Engineer: The target is a YCII-related domain-containing protein from a Solirubrobacterales bacterium.

Target sequence: MTEPVVHHCLFYDYVEDVVDKRAPFRAGHLALARAWKENGRIVMAGALGSPPHGALFIFRVDDPAQVEEFVAADPYVAGEIVTEHRIVPWNVVI

Starting minibinder: GPASPEERAARRERWKKIITKKMLKVMYPIAVIMIKILAAKLKDGTATQEDIDLATEQVETYEDGVEAYKAAQ

Analyst: Every structure and binding outcome here is a computed prediction, not a measurement.

Engineer: Tell me whether Leu54→Ser, in the binder's third helix, improves affinity for the target.

Analyst: No, predicted affinity drops sharply. Leucine rests against the target's Ala27, Leu30 and Ala31, whereas serine only grazes the alanines and Arg34. A small polar side chain probably leaves this nonpolar patch uncovered. The starting design remains the template, the best so far, on which each round builds.

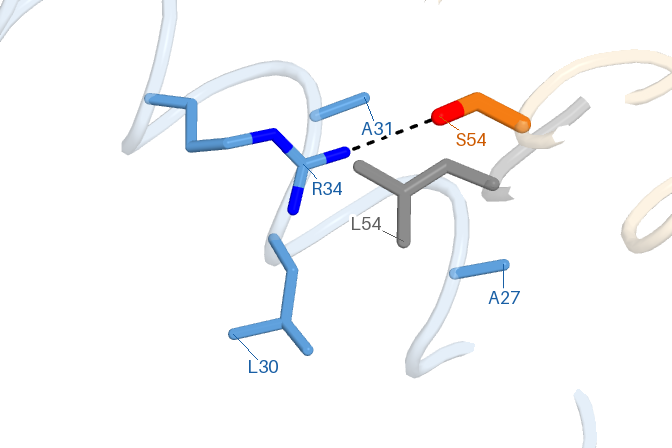
Leu54→Ser, with the old side chain gray, the new one orange, and target Ala27, Leu30, Ala31 and Arg34 blue. Dashes in these pictures mark polar contacts in a single prediction; the discussion ignores those that don't recur across predictions.

Engineer: Determine whether binding rises after Lys22→Ile, Glu50→Asp and Glu57→Ile.

Analyst: No, predicted binding falls steeply, so the template stays. In it, Lys22 and Glu50 form salt bridges with target Glu80 and Arg34, and Glu57 lies against target Ala27. The variant has no reliable bound structure. Isoleucine cannot replace lysine's charge, which may matter, but no substitution is isolated.

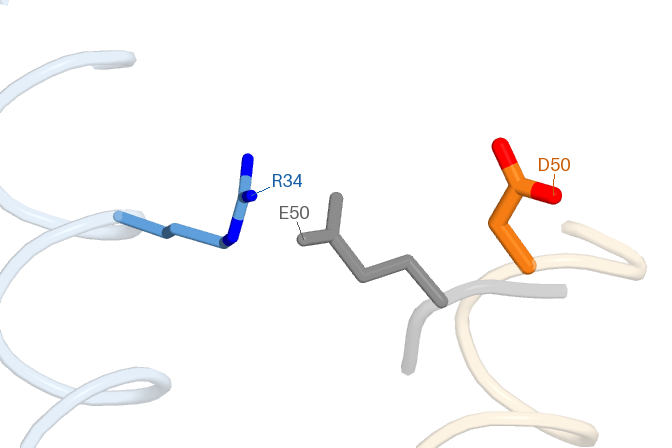
Glu50→Asp beside target Arg34, with the variant laid onto the template's pose.

Engineer: Could Met23→Phe, in the second helix, give the binder a tighter hold?

Analyst: No, a much looser hold is predicted, and methionine stays. Phenylalanine keeps the contact with target Phe25 and reaches Gly79, while binder Thr48 gains a hydrogen bond to target Arg34. Those contacts don't explain the loss, though a rigid ring may fit less easily than a flexible chain.

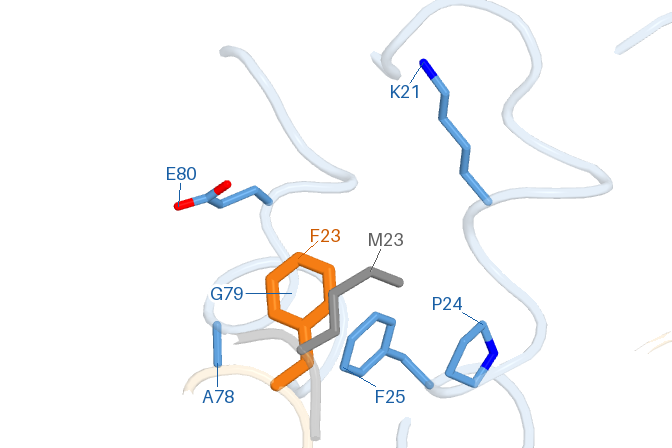
Met23→Phe among target Pro24, Phe25, Ala78 and Gly79.

Engineer: Do Met27→Thr, Met34→Leu and Glu50→Trp improve affinity?

Analyst: No, modelled affinity drops heavily, and none is kept. Thr27 still meets target Pro24 and Phe25, but Leu34 loses target Gly28, and Trp50 lies against target Leu30 and Arg34 without the salt bridge. Binder Arg14 gains a bridge to target Asp20, yet binder Ile19 leaves target Pro24, and binder Gln58 loses its hydrogen bond to target Gly28. These scattered losses may add up.

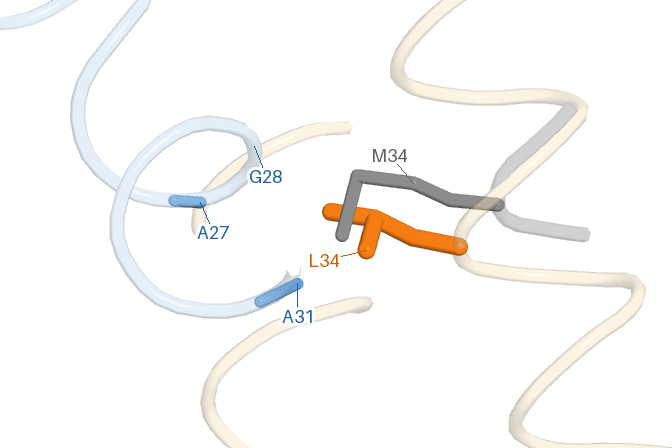
Met34→Leu beside target Ala27, Gly28 and Ala31.

Engineer: Determine whether binding rises after Met23→Val.

Analyst: No, it stays about flat in the prediction, so the template keeps methionine. Valine touches target Phe25 as methionine does. Set beside the phenylalanine result, this suggests the position accepts a smaller nonpolar group more readily than an aromatic ring.

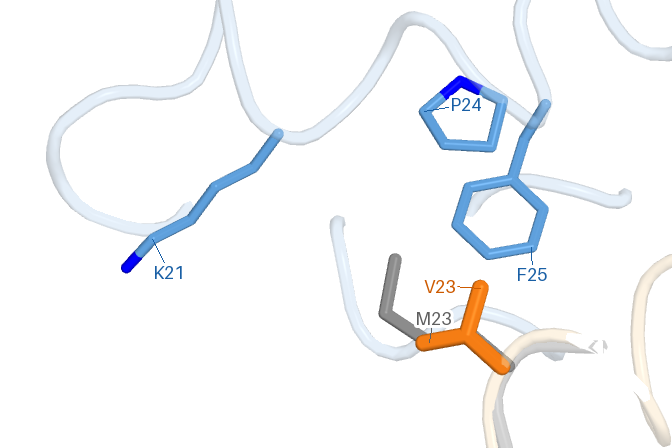
Met23→Val near target Lys21, Pro24 and Phe25.

Engineer: Could Ile18→Met, Val26→Ile, Ile30→Val and Leu54→Asn tighten the hold?

Analyst: No, the expected hold is looser, and the template stands. Met18 reaches target Pro24, Ile26 adds target Pro75, and Val30 adds target Gly28. Asn54, however, leaves the nonpolar patch for target Arg34, which loses its salt bridge to binder Glu50. Binder Met34 moves from target Ala27 and Gly28 to Ala31, and binder Lys41 pairs with target Glu38. Losing Leu54 plausibly outweighs the gains, given the serine result.

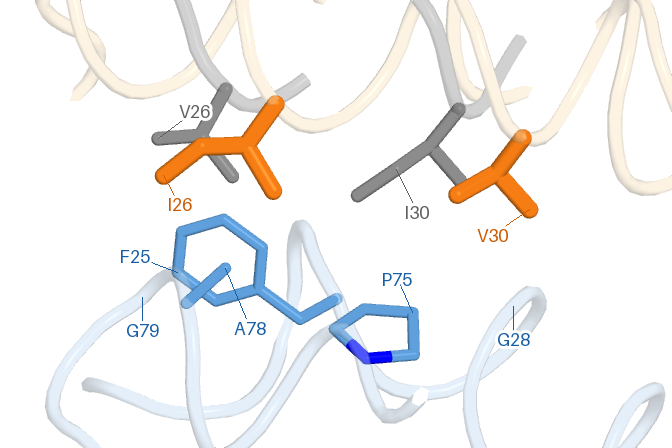
Val26→Ile and Ile30→Val near target Phe25, Gly28, Pro75 and Ala78.

Engineer: Tell me whether Ile18→Arg, Glu57→Val and Thr61→Phe improve affinity.

Analyst: No, computed affinity drops a long way, so they are set aside. In the template, Ile18 skims target Asp20, Glu57 meets target Ala27, and Thr61 meets target Pro24. The variant cannot be placed with confidence, so crowding of that proline by phenylalanine is only a possibility.

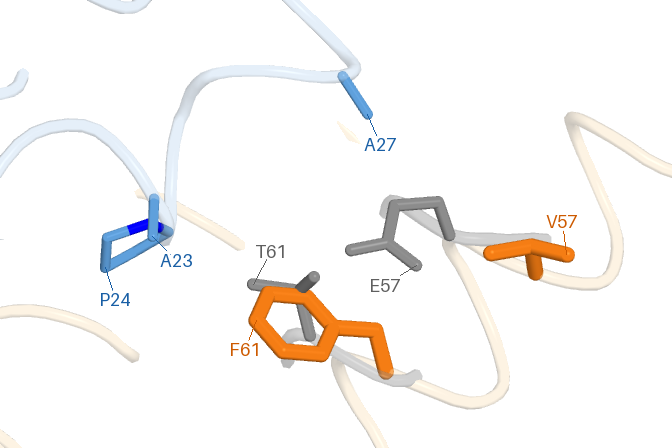
Thr61→Phe and Glu57→Val near target Ala23, Pro24 and Ala27, with the variant laid onto the template's pose.

Engineer: Does binding rise after Met23→Leu, Met34→Leu and Glu57→Asp?

Analyst: No, it is predicted to fall sharply, and nothing carries forward. The original side chains cover target Phe25, Ala27 and Gly28, but the new contacts are uncertain. Although each substitution looks conservative, leucine branches where methionine does not, and aspartate is shorter than glutamate, so together they may spoil the fit.

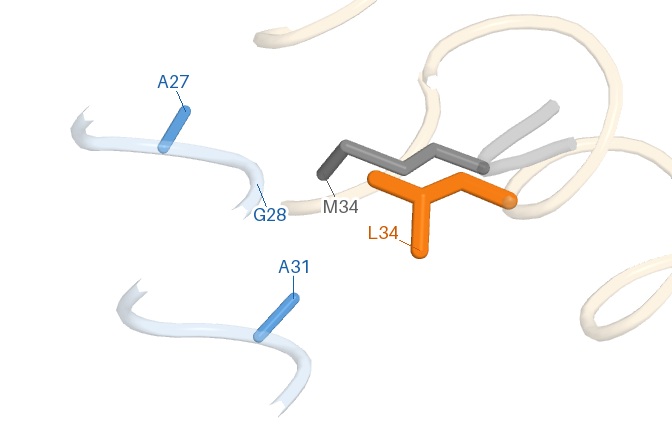
Met34→Leu with target Ala27, Gly28 and Ala31.

Engineer: Could Met23→Phe, Leu54→Tyr and Glu57→Tyr give a tighter hold?

Analyst: No, the modelled hold is far looser, leaving the template unchanged. No dependable pose emerges. Phe23 is already unfavorable alone, and the tyrosines put large rings where Leu54 and Glu57 meet target Ala27. They might crowd that helix, but this round cannot separate their effects.

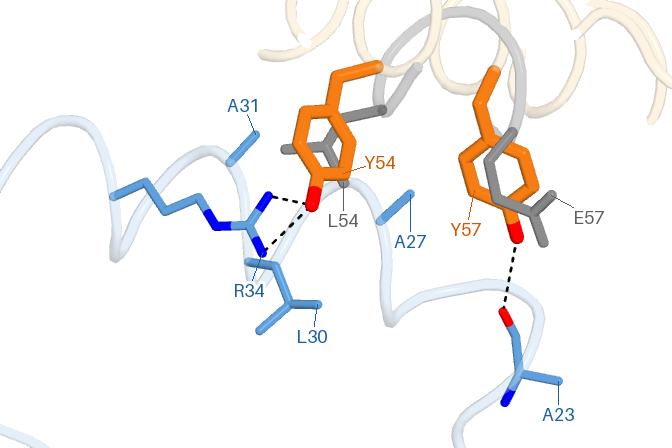
Leu54→Tyr and Glu57→Tyr near target Ala27, Leu30, Ala31 and Arg34.

Engineer: Does Glu50→Leu, in the third helix, improve affinity?

Analyst: No, predicted affinity is about steady, and glutamate stays. Leucine still leans on target Arg34 but cannot form the salt bridge. That charge pair therefore seems dispensable here, perhaps because contact with arginine's hydrocarbon stem compensates.

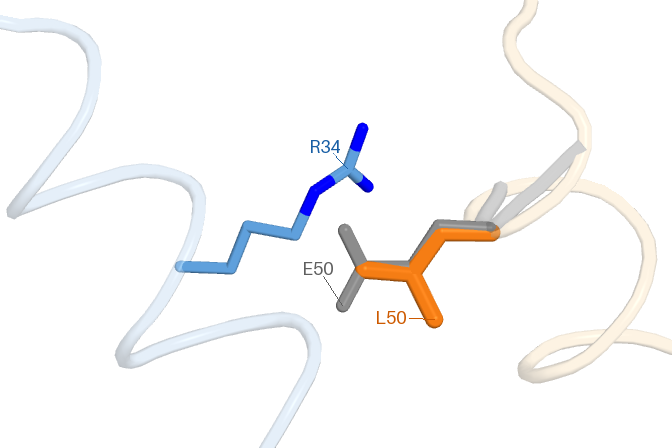
Glu50→Leu beside target Arg34.

Engineer: Determine whether binding rises after Trp15→Leu, Val26→Phe and Met27→Tyr.

Analyst: No, computed binding falls greatly, so the template holds. Its Trp15 covers target Ala23 and Pro24, Val26 meets target Phe25 and Ala78, and Met27 spans target Pro24 and Phe25. The variant's placement is unresolved. Removing one ring and adding two others may distort the fit around that proline and phenylalanine.

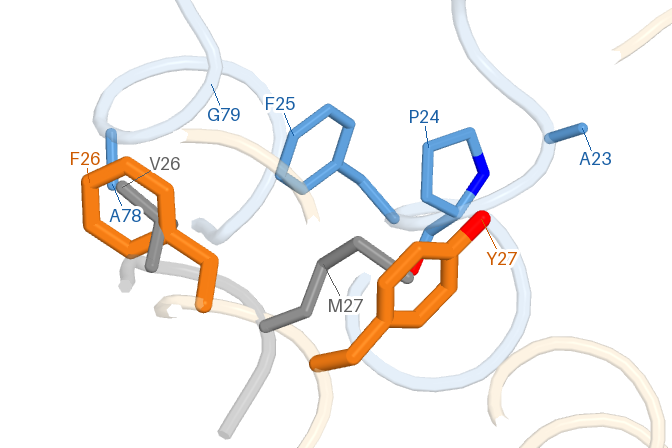
Val26→Phe and Met27→Tyr near target Pro24, Phe25 and Ala78.

Engineer: Could Lys22→Glu, Glu57→Ala and Gln58→Asp strengthen the hold?

Analyst: No, a far weaker hold is expected, and all are discarded. Without a trustworthy pose, I can only reason from the template. Glu22 could repel target Glu80, alanine offers less surface to target Ala27, and aspartate cannot donate hydrogen bonds as glutamine can. That may matter because Gln58 bonds to the target backbone at Pro24 and Gly28.

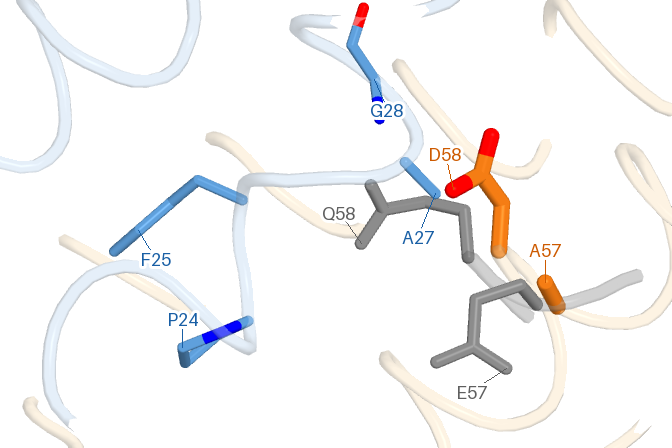
Gln58→Asp and Glu57→Ala near target Pro24, Phe25, Ala27 and Gly28.

Engineer: Tell me whether Val26→Trp, Glu50→Trp and Thr61→Ile improve affinity.

Analyst: No, predicted affinity drops severely, and the template stays. Its Val26 sits against target Phe25 and Ala78, Glu50 against target Arg34, and Thr61 against target Pro24. Every replacement is bulkier, so crowding is plausible, but there is no credible bound arrangement to show where.

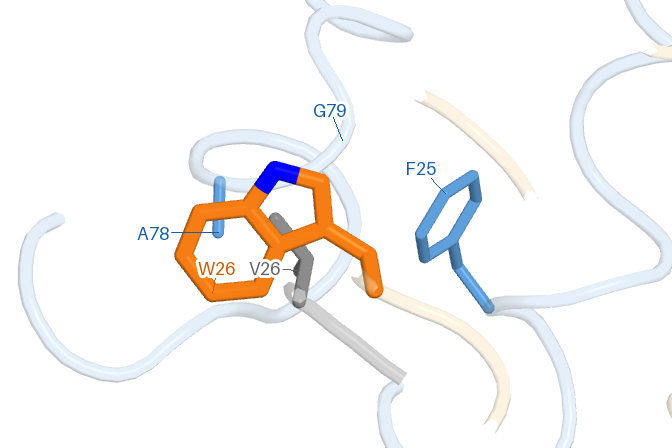
Val26→Trp beside target Phe25, Ala78 and Gly79.

Engineer: Does binding rise after Val26→Lys, Ile30→Leu, Glu50→Gln and Gln58→Met?

Analyst: No, modelled binding falls steeply, and none is retained. The binder shifts: Lys26 trades target Phe25 for a hydrogen bond to the backbone of target Ala72, Leu30 adds target Gly28 and Leu32, and Gln50 only brushes target Arg34. Met58 touches target Gly28 and Ala31 without glutamine's hydrogen bonds, and binder Met27 leaves target Pro24. The new contacts, including a bridge from binder Lys41 to target Glu38, apparently cannot compensate.

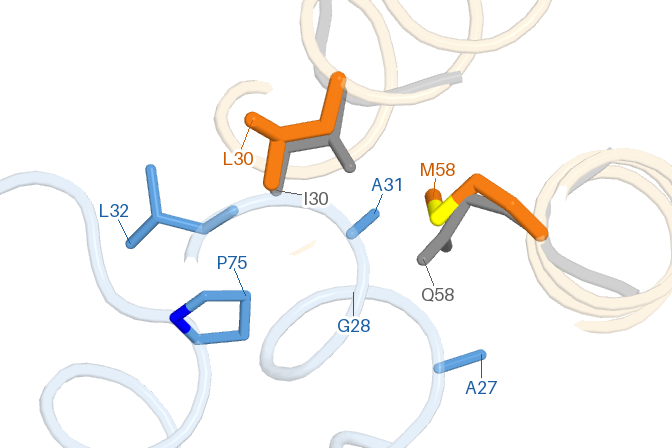
Gln58→Met and Ile30→Leu near target Gly28, Ala31, Leu32 and Pro75, with the old binder laid onto the new pose.

Engineer: Could Trp15→Tyr, in the first helix, give a tighter hold?

Analyst: Yes, a tighter hold is predicted, and this becomes the template. Tyrosine covers target Ala23 and Pro24 just as tryptophan does, so the contacts don't explain the gain. Aromatic faces generally sit well against proline, and the smaller ring may simply settle better.

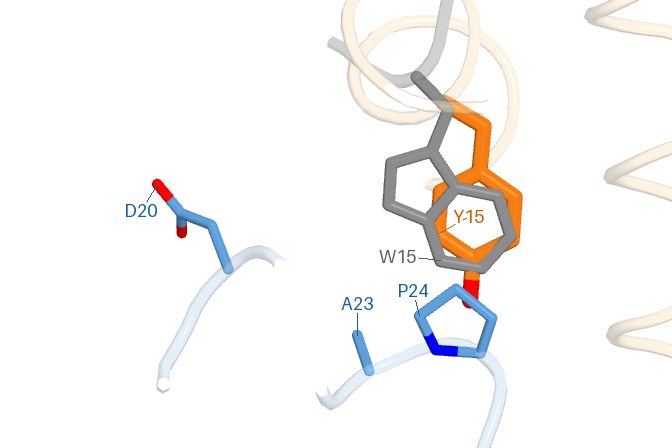
Trp15→Tyr near target Asp20, Ala23 and Pro24.

Engineer: On that template, do Val26→Ile, Glu50→Asp and Thr61→Ser improve affinity?

Analyst: Yes, computed affinity improves, and all three carry forward. Ile26 keeps target Phe25 and Ala78. Asp50 makes lighter contact with target Arg34 than glutamate does, and Ser61 only skims target Ala23 and Pro24, where threonine rests on the proline. Isoleucine's extra carbon may fill space better, but no substitution can take sole credit. Ile26 and Asp50 each appear in an earlier losing combination, so a group's result does not settle each member's worth.

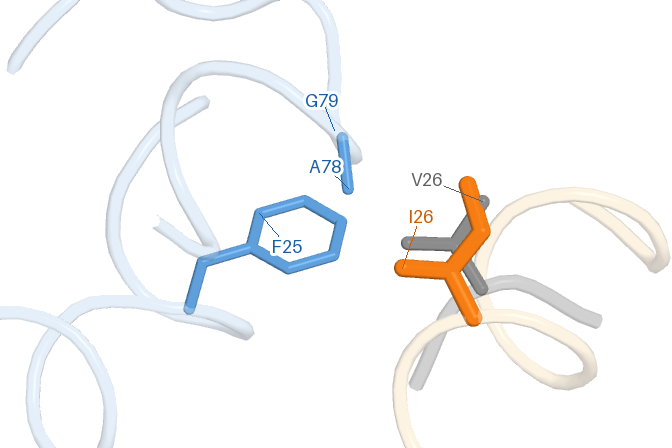
Val26→Ile beside target Phe25, Ala78 and Gly79.

Engineer: Determine whether binding rises after Ile19→Met, in the loop following the first helix.

Analyst: No, predicted binding stays roughly flat, and isoleucine remains. Either side chain lies against target Pro24, suggesting that nonpolar cover matters more here than whether the chain branches.

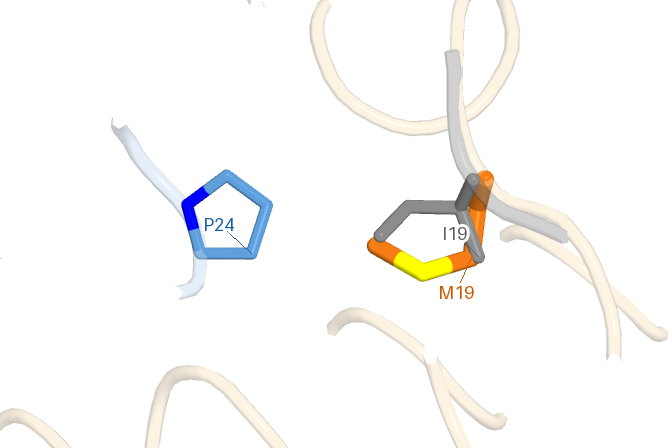
Ile19→Met beside target Pro24.

Engineer: Could Ile18→Phe, Pro29→Lys, Ile30→Trp and Ile37→Thr tighten the hold?

Analyst: Yes, the modelled hold is tighter, and all four enter the template. Phe18 keeps the contacts that Ile18 now makes with target Lys21 and Pro24. Trp30 retains target Pro75 and extends over Gly28 and Leu32, perhaps using the room left by glycine's lack of a side chain. Binder Met34 gains target Ala31, and binder Glu57 forms a salt bridge with target Arg26, although target Pro24 loses its contact with binder Met23 and its hydrogen bond to binder Gln58.

Binder positions 29 and 37 have no consistent target contact before or after, but replacing proline could steady the second helix. The gain belongs to the whole group.

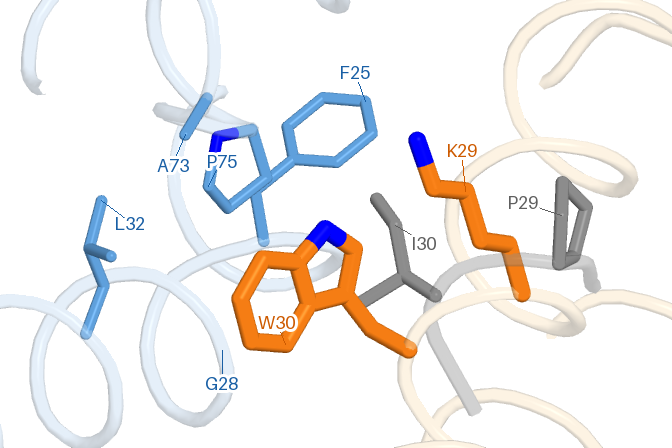
Ile30→Trp and Pro29→Lys with target Phe25, Gly28, Leu32 and Pro75.

Engineer: Tell me whether Tyr15→Leu, Phe18→Leu and Leu54→Asp improve affinity.

Analyst: No, predicted affinity drops sharply, and the template stands. Leu15 loses target Ala23, Leu18 only grazes target Lys21 and Pro24, and Asp54 exchanges the nonpolar patch for a salt bridge with target Arg34. Binder Asp50 and Glu57 lose their bridges, while target Pro24 regains binder Met23 but loses Ile19. The new charge pair seems a poor trade for these losses.

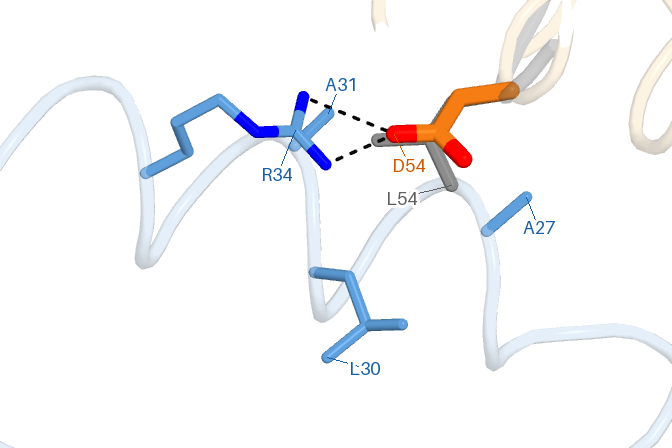
Leu54→Asp near target Ala27, Leu30, Ala31 and Arg34.

Engineer: Which design is best overall?

Analyst: The one from round eighteen, predicted to bind far better than the start, with a confidently modelled interface. It carries Trp15→Tyr, Ile18→Phe, Val26→Ile, Pro29→Lys, Ile30→Trp, Ile37→Thr, Glu50→Asp and Thr61→Ser.

Final sequence: GPASPEERAARRERYKKFITKKMLKIMYKWAVIMIKTLAAKLKDGTATQDDIDLATEQVESYEDGVEAYKAAQ

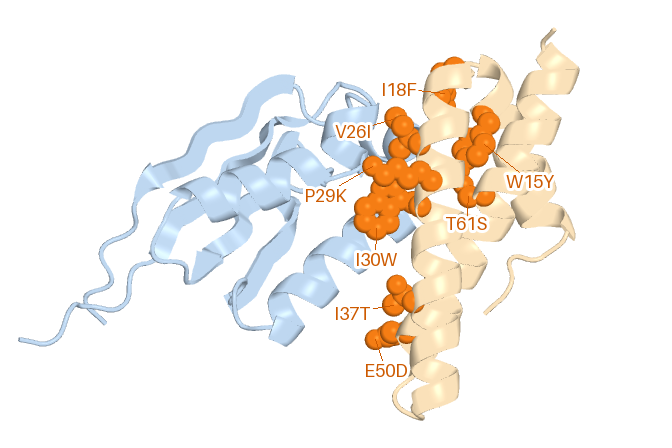
The final complex, with the target pale blue, the binder pale orange, and side chains that differ from the start as orange spheres.

Engineer: What does this target want from a binder?

Analyst: The predictions favor closely fitted nonpolar cover around target Pro24 and Phe25. On the binder, that means tyrosine at 15, isoleucine or methionine at 19, methionine or valine at 23, and methionine at 27. Phe18, Ile26 and Trp30 also fit, with the tryptophan spanning target Gly28, Leu32 and Pro75, though their support comes only from combined substitutions.

They also favor keeping binder Leu54 on target Ala27, Leu30 and Ala31, with binder Met34 alongside and Gln58 bonded to the target backbone at Gly28. Binder Lys22, Lys41, Asp50 and Glu57 pair with target Glu80, Glu38, Arg34 and Arg26 respectively, although the charge at 50 appears optional.

The clearest things to avoid are a small polar residue at binder position 54 and phenylalanine at 23. Rings at 26 and replacements for Gln58 also fare poorly in the predictions, but only in groups, so those warnings are less certain.